Designing a minibinder for a KaiB domain-containing protein

The target is a KaiB domain-containing protein from unclassified Candidatus Rokubacteria.

Target sequence: MGKRPDRRESFVVRLYVADREATAVRAIANLEALCREFLPSGCELEIIDILREPQRGLDDSIMVTPTLIKLAPPPARRIFGDLSNRGRLLDAMGLTGLELSPPRP

Starting binder: MKKSKEEREKLEKELKKIFKEQYEKIKKELKEEGQPEEDIEIVEKAYERALKILKKYVGEGGFTKQEIYVMGFKSQ

This is the structural model for those sequences.
Amino acid sequence: MGKRPDRRESFVVRLYVADREATAVRAIANLEALCREFLPSGCELEIIDILREPQRGLDDSIMVTPTLIKLAPPPARRIFGDLSNRGRLLDAMGLTGLELSPPRP
Amino acid sequence: MKKSKEEREKLEKELKKIFKEQYEKIKKELKEEGQPEEDIEIVEKAYERALKILKKYVGEGGFTKQEIYVMGFKSQ
Repeated sequence: MGKRPDRRESFVVRLYVADREATAVRAIANLEALCREFLPSGCELEIIDILREPQRGLDDSIMVTPTLIKLAPPPARRIFGDLSNRGRLLDAMGLTGLELSPPRP
Repeated sequence: MKKSKEEREKLEKELKKIFKEQYEKIKKELKEEGQPEEDIEIVEKAYERALKILKKYVGEGGFTKQEIYVMGFKSQ
């Protein structure tokens, strides 16, 4: 018997910041908390500082920092700011109304 | 010694084009994904701020394109 797919295991996200100032620190903390709570298998998280890697920001068309880009699973989504609005963060990640994950055995 | 008017106009035009292209790309992406109007407004305000910063620093001179780009999109 095959196991059903668990889409939460395939999350890939990038968080763009400009220096680790207070808003960026809150965004990182909020994202990490969400991943712990809803994606216990983890997600592939990359934090990019456009002051150090400005070309990465140009490549992904970053006009606001912090910006979270969810690359996987589809559809791709962008979320701006310190990610403090949990409902918006869950919705953008595709987890609102699709929170059907029981604790893993 | 001031940069020539022509040199400043060329730099400003080039950077405005880059910022506009990024803005239009993001706006299209947000609309295609059905993201709320609130997100489009955030990007629009960021674009407007970037244009103000561009105008300020091109007018002062002495900054590279990359420096002006980074200053335009730092955290809010």

All structures and binding outcomes here are computed predictions, not laboratory measurements.

What happens with A46G, in the binder's second helix?

Result: The swap is predicted to improve binding greatly, and it is carried forward. Alanine and glycine both only graze target M63 and V64, though binder F73 gains a contact with target T65. Losing the methyl group may let the helix settle more comfortably, but the contacts hardly explain so large a gain.

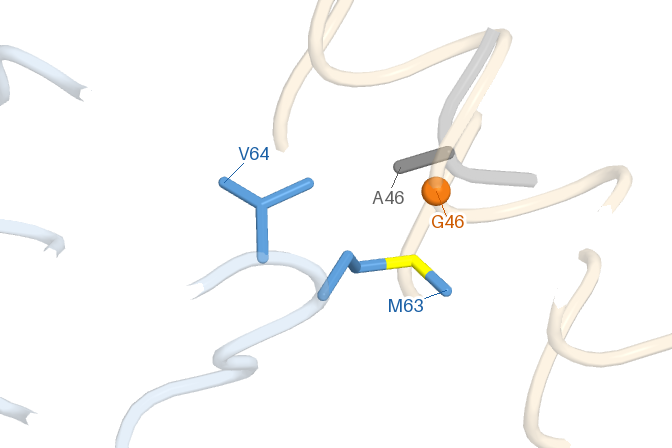
A46G beside target M63 and V64, with the old side chain in gray, the new in orange and target residues in blue. Throughout, dashed lines are the polar contacts of just the one model drawn; only those that persist from model to model count as bonds in the text.

What about V43T, a turn earlier on that helix?

Result: This design ranks far lower than the best design so far. Valine rests against target F80, whereas threonine merely brushes F80, M63 and V64. The side chains are similar in shape, so the likely problem is a polar hydroxyl on a greasy patch.

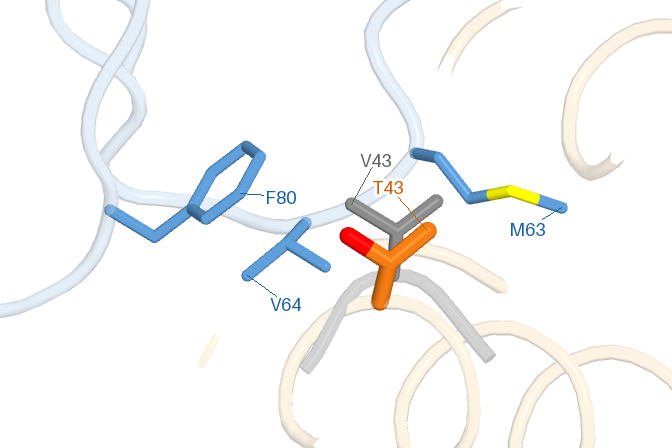
V43T with target M63, V64 and F80.

How does V70W fare in the binder's third helix?

Result: The design is expected to be a much weaker binder. Tryptophan keeps valine's contacts with target L51 and P54, and adds packing and a backbone hydrogen bond at target I50. However, binder Q66, Y69 and F73 lose contacts with target Q55, P54 and T65, respectively. The bulky ring may unseat its neighbors.

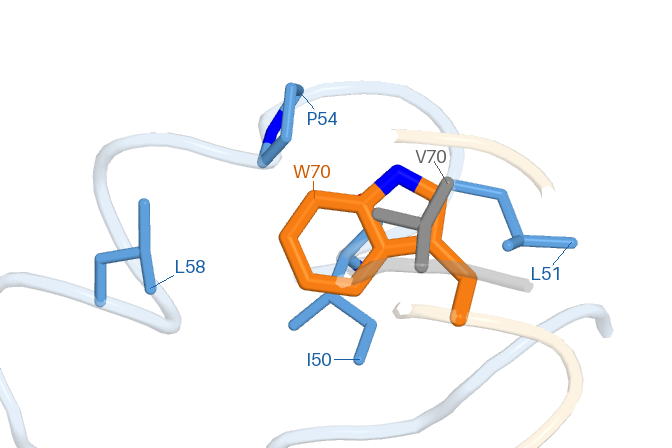
V70W among target I50, L51, P54 and L58.

What does Y69D do, next door in the binder?

Result: It is predicted to be severely damaging. Tyrosine lies against target P54, G57 and L58 and hydrogen-bonds to the backbone of G57 and I62. The short, charged aspartate holds no lasting contact, and the binder docks differently, suggesting that tyrosine is an anchor.

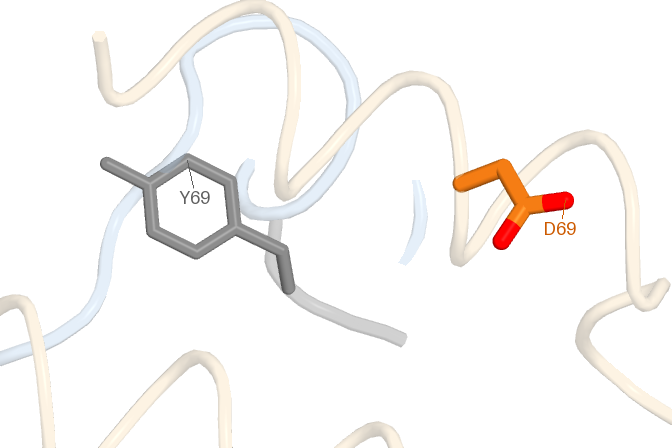
Y69D, with the old binder laid onto the new pose.

What comes of D39E in the binder's second helix?

Result: The swap is predicted to be neutral and is not kept. Both acids form a salt bridge with target R88, while packing shifts from target F80 to R88 itself. Charge may matter more here than length.

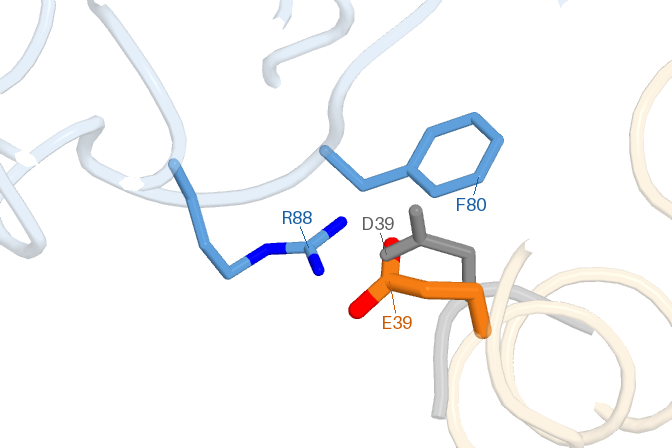
D39E with target F80 and R88.

And Q76F, at the binder's tail end?

Result: It is predicted to impair binding sharply. Glutamine hydrogen-bonds to the side chain and backbone of target T65. Phenylalanine touches target V64 and T65 but cannot make those bonds, and binder Q66 also loses its bond to target Q55. New contacts from binder K74 and S75 apparently do not compensate.

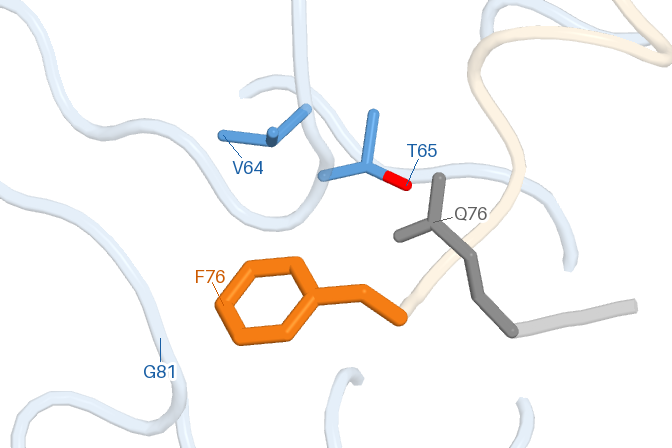
Q76F near target V64, T65 and G81.

How does Y47H play out in the binder's second helix?

Result: The design ranks lower. Either ring leans on target M63, so the contacts leave the drop unexplained. The smaller, more polar histidine may cover methionine less well.

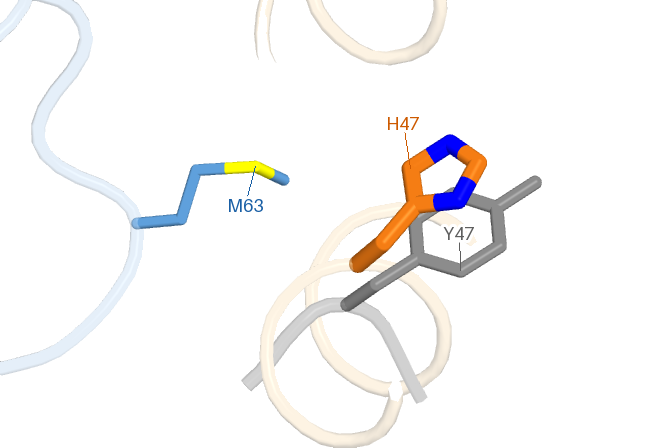
Y47H beside target M63.

What is the effect of Q22M in the binder's first helix?

Result: The swap is predicted to be beneficial, and it joins A46G in the best design so far. Methionine retains glutamine's contacts with target S61 and M63 and also reaches L58. A flexible, nonpolar chain plausibly suits that leucine and methionine surface. Elsewhere, binder Q35 gains a hydrogen bond to target R88.

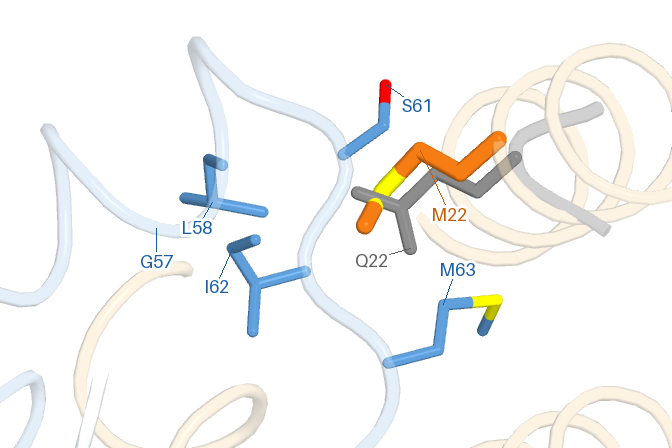
Q22M with target G57, L58, S61, I62 and M63.

Back in the binder's third helix, what does Y69F do?

Result: This design ranks far below the best design so far. The ring still meets target P54, G57 and L58, but the hydrogen bonds to the backbone of G57 and I62 vanish. Although contacts shift elsewhere too, the swap removes only a hydroxyl, which points to that group's importance.

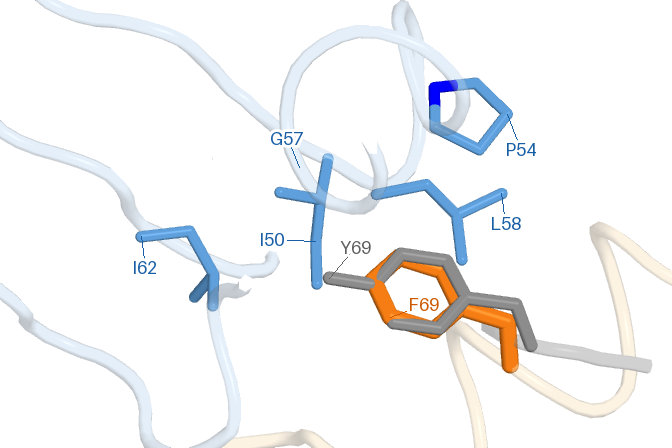
Y69F with target I50, P54, G57, L58 and I62.

What about Y69N at the same position?

Result: A much weaker binder is expected. Of tyrosine's partners, asparagine keeps only target L58, while binder M22 loses touch with that leucine. Asparagine can form hydrogen bonds but is probably too short to reach the same backbone groups.

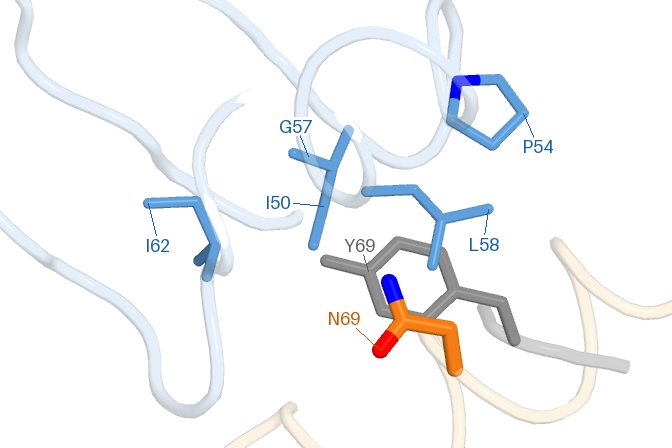
Y69N alongside target I50, P54, G57, L58 and I62.

How does Q35Y fare, in the loop after the binder's first helix?

Result: It is predicted to be strongly deleterious. Glutamine's hydrogen bond to target R88 gives way to tyrosine lying against target R78 and bonding to its backbone. Binder P36 also parts from R88. The loop may accommodate a large ring poorly, though these contacts alone do not explain the size of the drop.

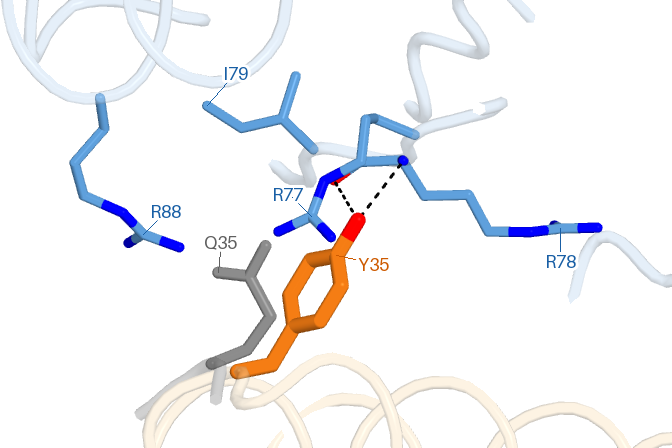
Q35Y with target R77, R78, I79 and R88.

What happens with I26H in the binder's first helix?

Result: The design ranks far lower. Isoleucine sits against target S61 and R78, while histidine only skims them and M63. Binder P36 again loses target R88. A flat, polar ring seems a poor substitute for a branched hydrocarbon here.

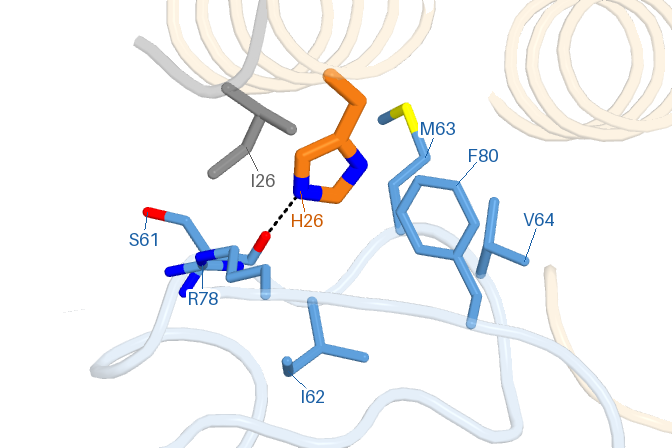
I26H among target S61, I62, M63, V64, R78 and F80.

What does Y69L do to the binder's third helix?

Result: It is predicted to impair binding severely. Leucine gives up tyrosine's packing and hydrogen bonds for a glancing contact with target L58. Together with the other swaps here, this suggests that the site needs both the ring's reach and its hydroxyl.

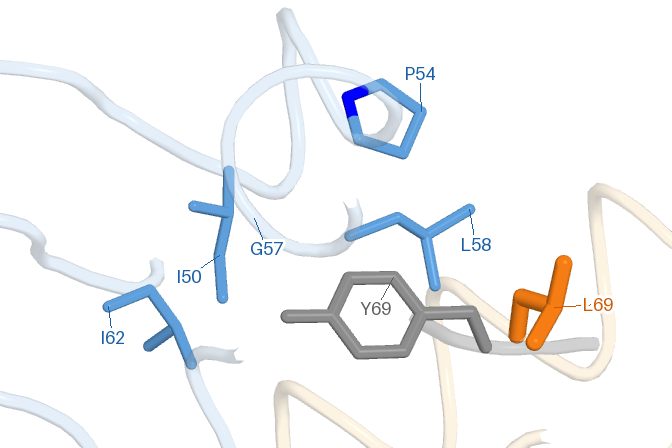
Y69L near target I50, P54, G57, L58 and I62.

And I26Q, back in the binder's first helix?

Result: The design is expected to be a weaker binder. Glutamine trades isoleucine's packing against target S61 and R78 for a hydrogen bond to the S61 backbone. That bond may explain why it costs less than histidine, but it does not appear to repay the lost packing.

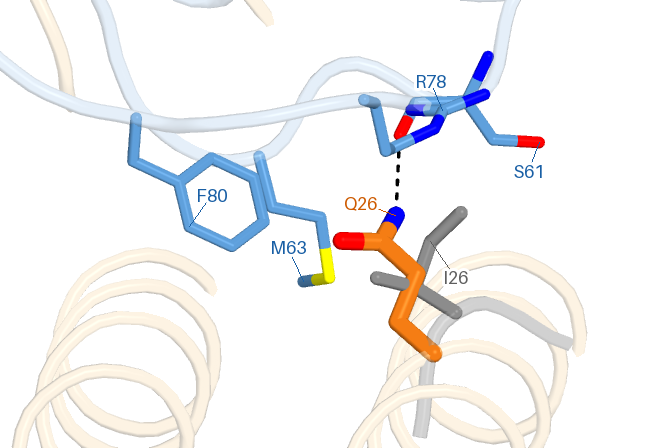
I26Q with target S61, M63, R78 and F80.

How about I26V in the same spot?

Result: The swap is predicted to be advantageous, and it is kept. Valine stays against target R78 while letting go of S61. The binder's loop also changes partners: Q35 and P36 leave target R88, and Q35 hydrogen-bonds to target R77 and the R78 backbone. A smaller side chain that remains nonpolar may give this region room to settle.

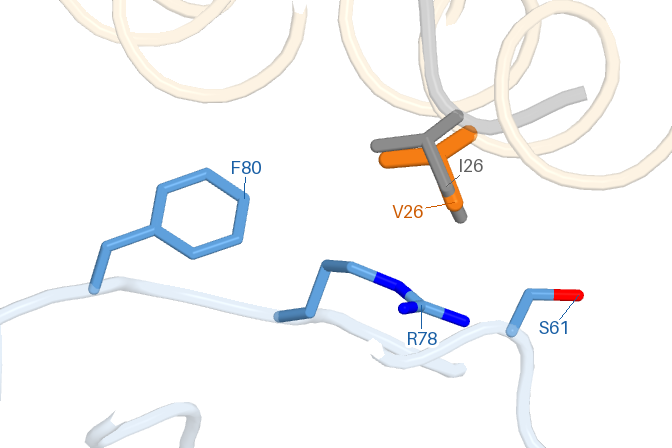
I26V beside target S61, R78 and F80.

What comes of F73L in the binder's third helix?

Result: It is predicted to be tolerated, ranking about level with the best design so far, and is not adopted. Leucine keeps phenylalanine's contacts with target I50, M63 and V64 but loses A18 and T65, while binder V70 picks up target I50. Covering the central hydrophobic patch may be enough.

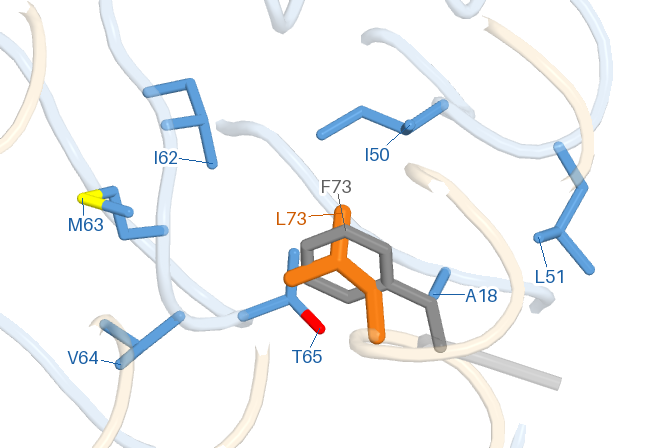
F73L among target A18, I50, L51, I62, M63, V64 and T65.

The best design overall combines A46G, Q22M and I26V. It ranks far higher than the starting binder, and its interface is predicted with confidence.

Final binder: MKKSKEEREKLEKELKKIFKEMYEKVKKELKEEGQPEEDIEIVEKGYERALKILKKYVGEGGFTKQEIYVMGFKSQ

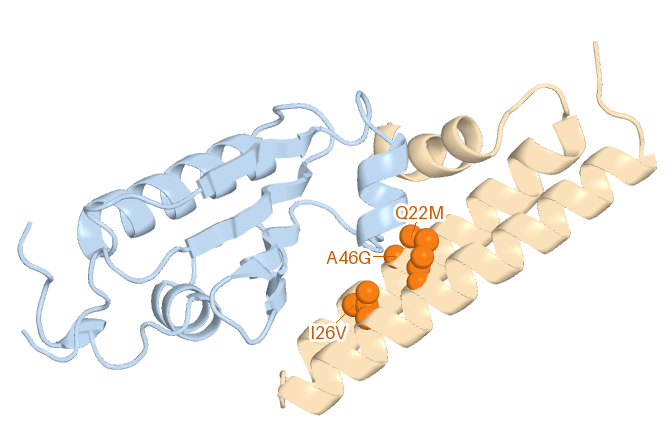
The final complex, with the target in pale blue, the binder in pale orange and side chains that differ from the start as orange spheres.

For this target, the predictions favor tyrosine at binder position 69, with its ring against target P54, G57 and L58 and its hydroxyl reaching the backbone. They also favor well-sized nonpolar side chains on the binder: M22 by target L58 and M63, V26 by R78, V43 on F80, V70 on L51 and P54, and phenylalanine or leucine at 73 over I50, M63 and V64. Glycine is preferred to alanine at binder position 46, and tyrosine to histidine at 47. The favored polar residues are an acid at binder position 39 for target R88, and glutamines at 35 and 76 for hydrogen bonds to target R77, R78 and T65.

On the binder, the predictions argue against replacing Y69, putting polar side chains at 26 or 43, and adding bulky aromatic rings at 35, 70 or 76, even when those rings make new contacts.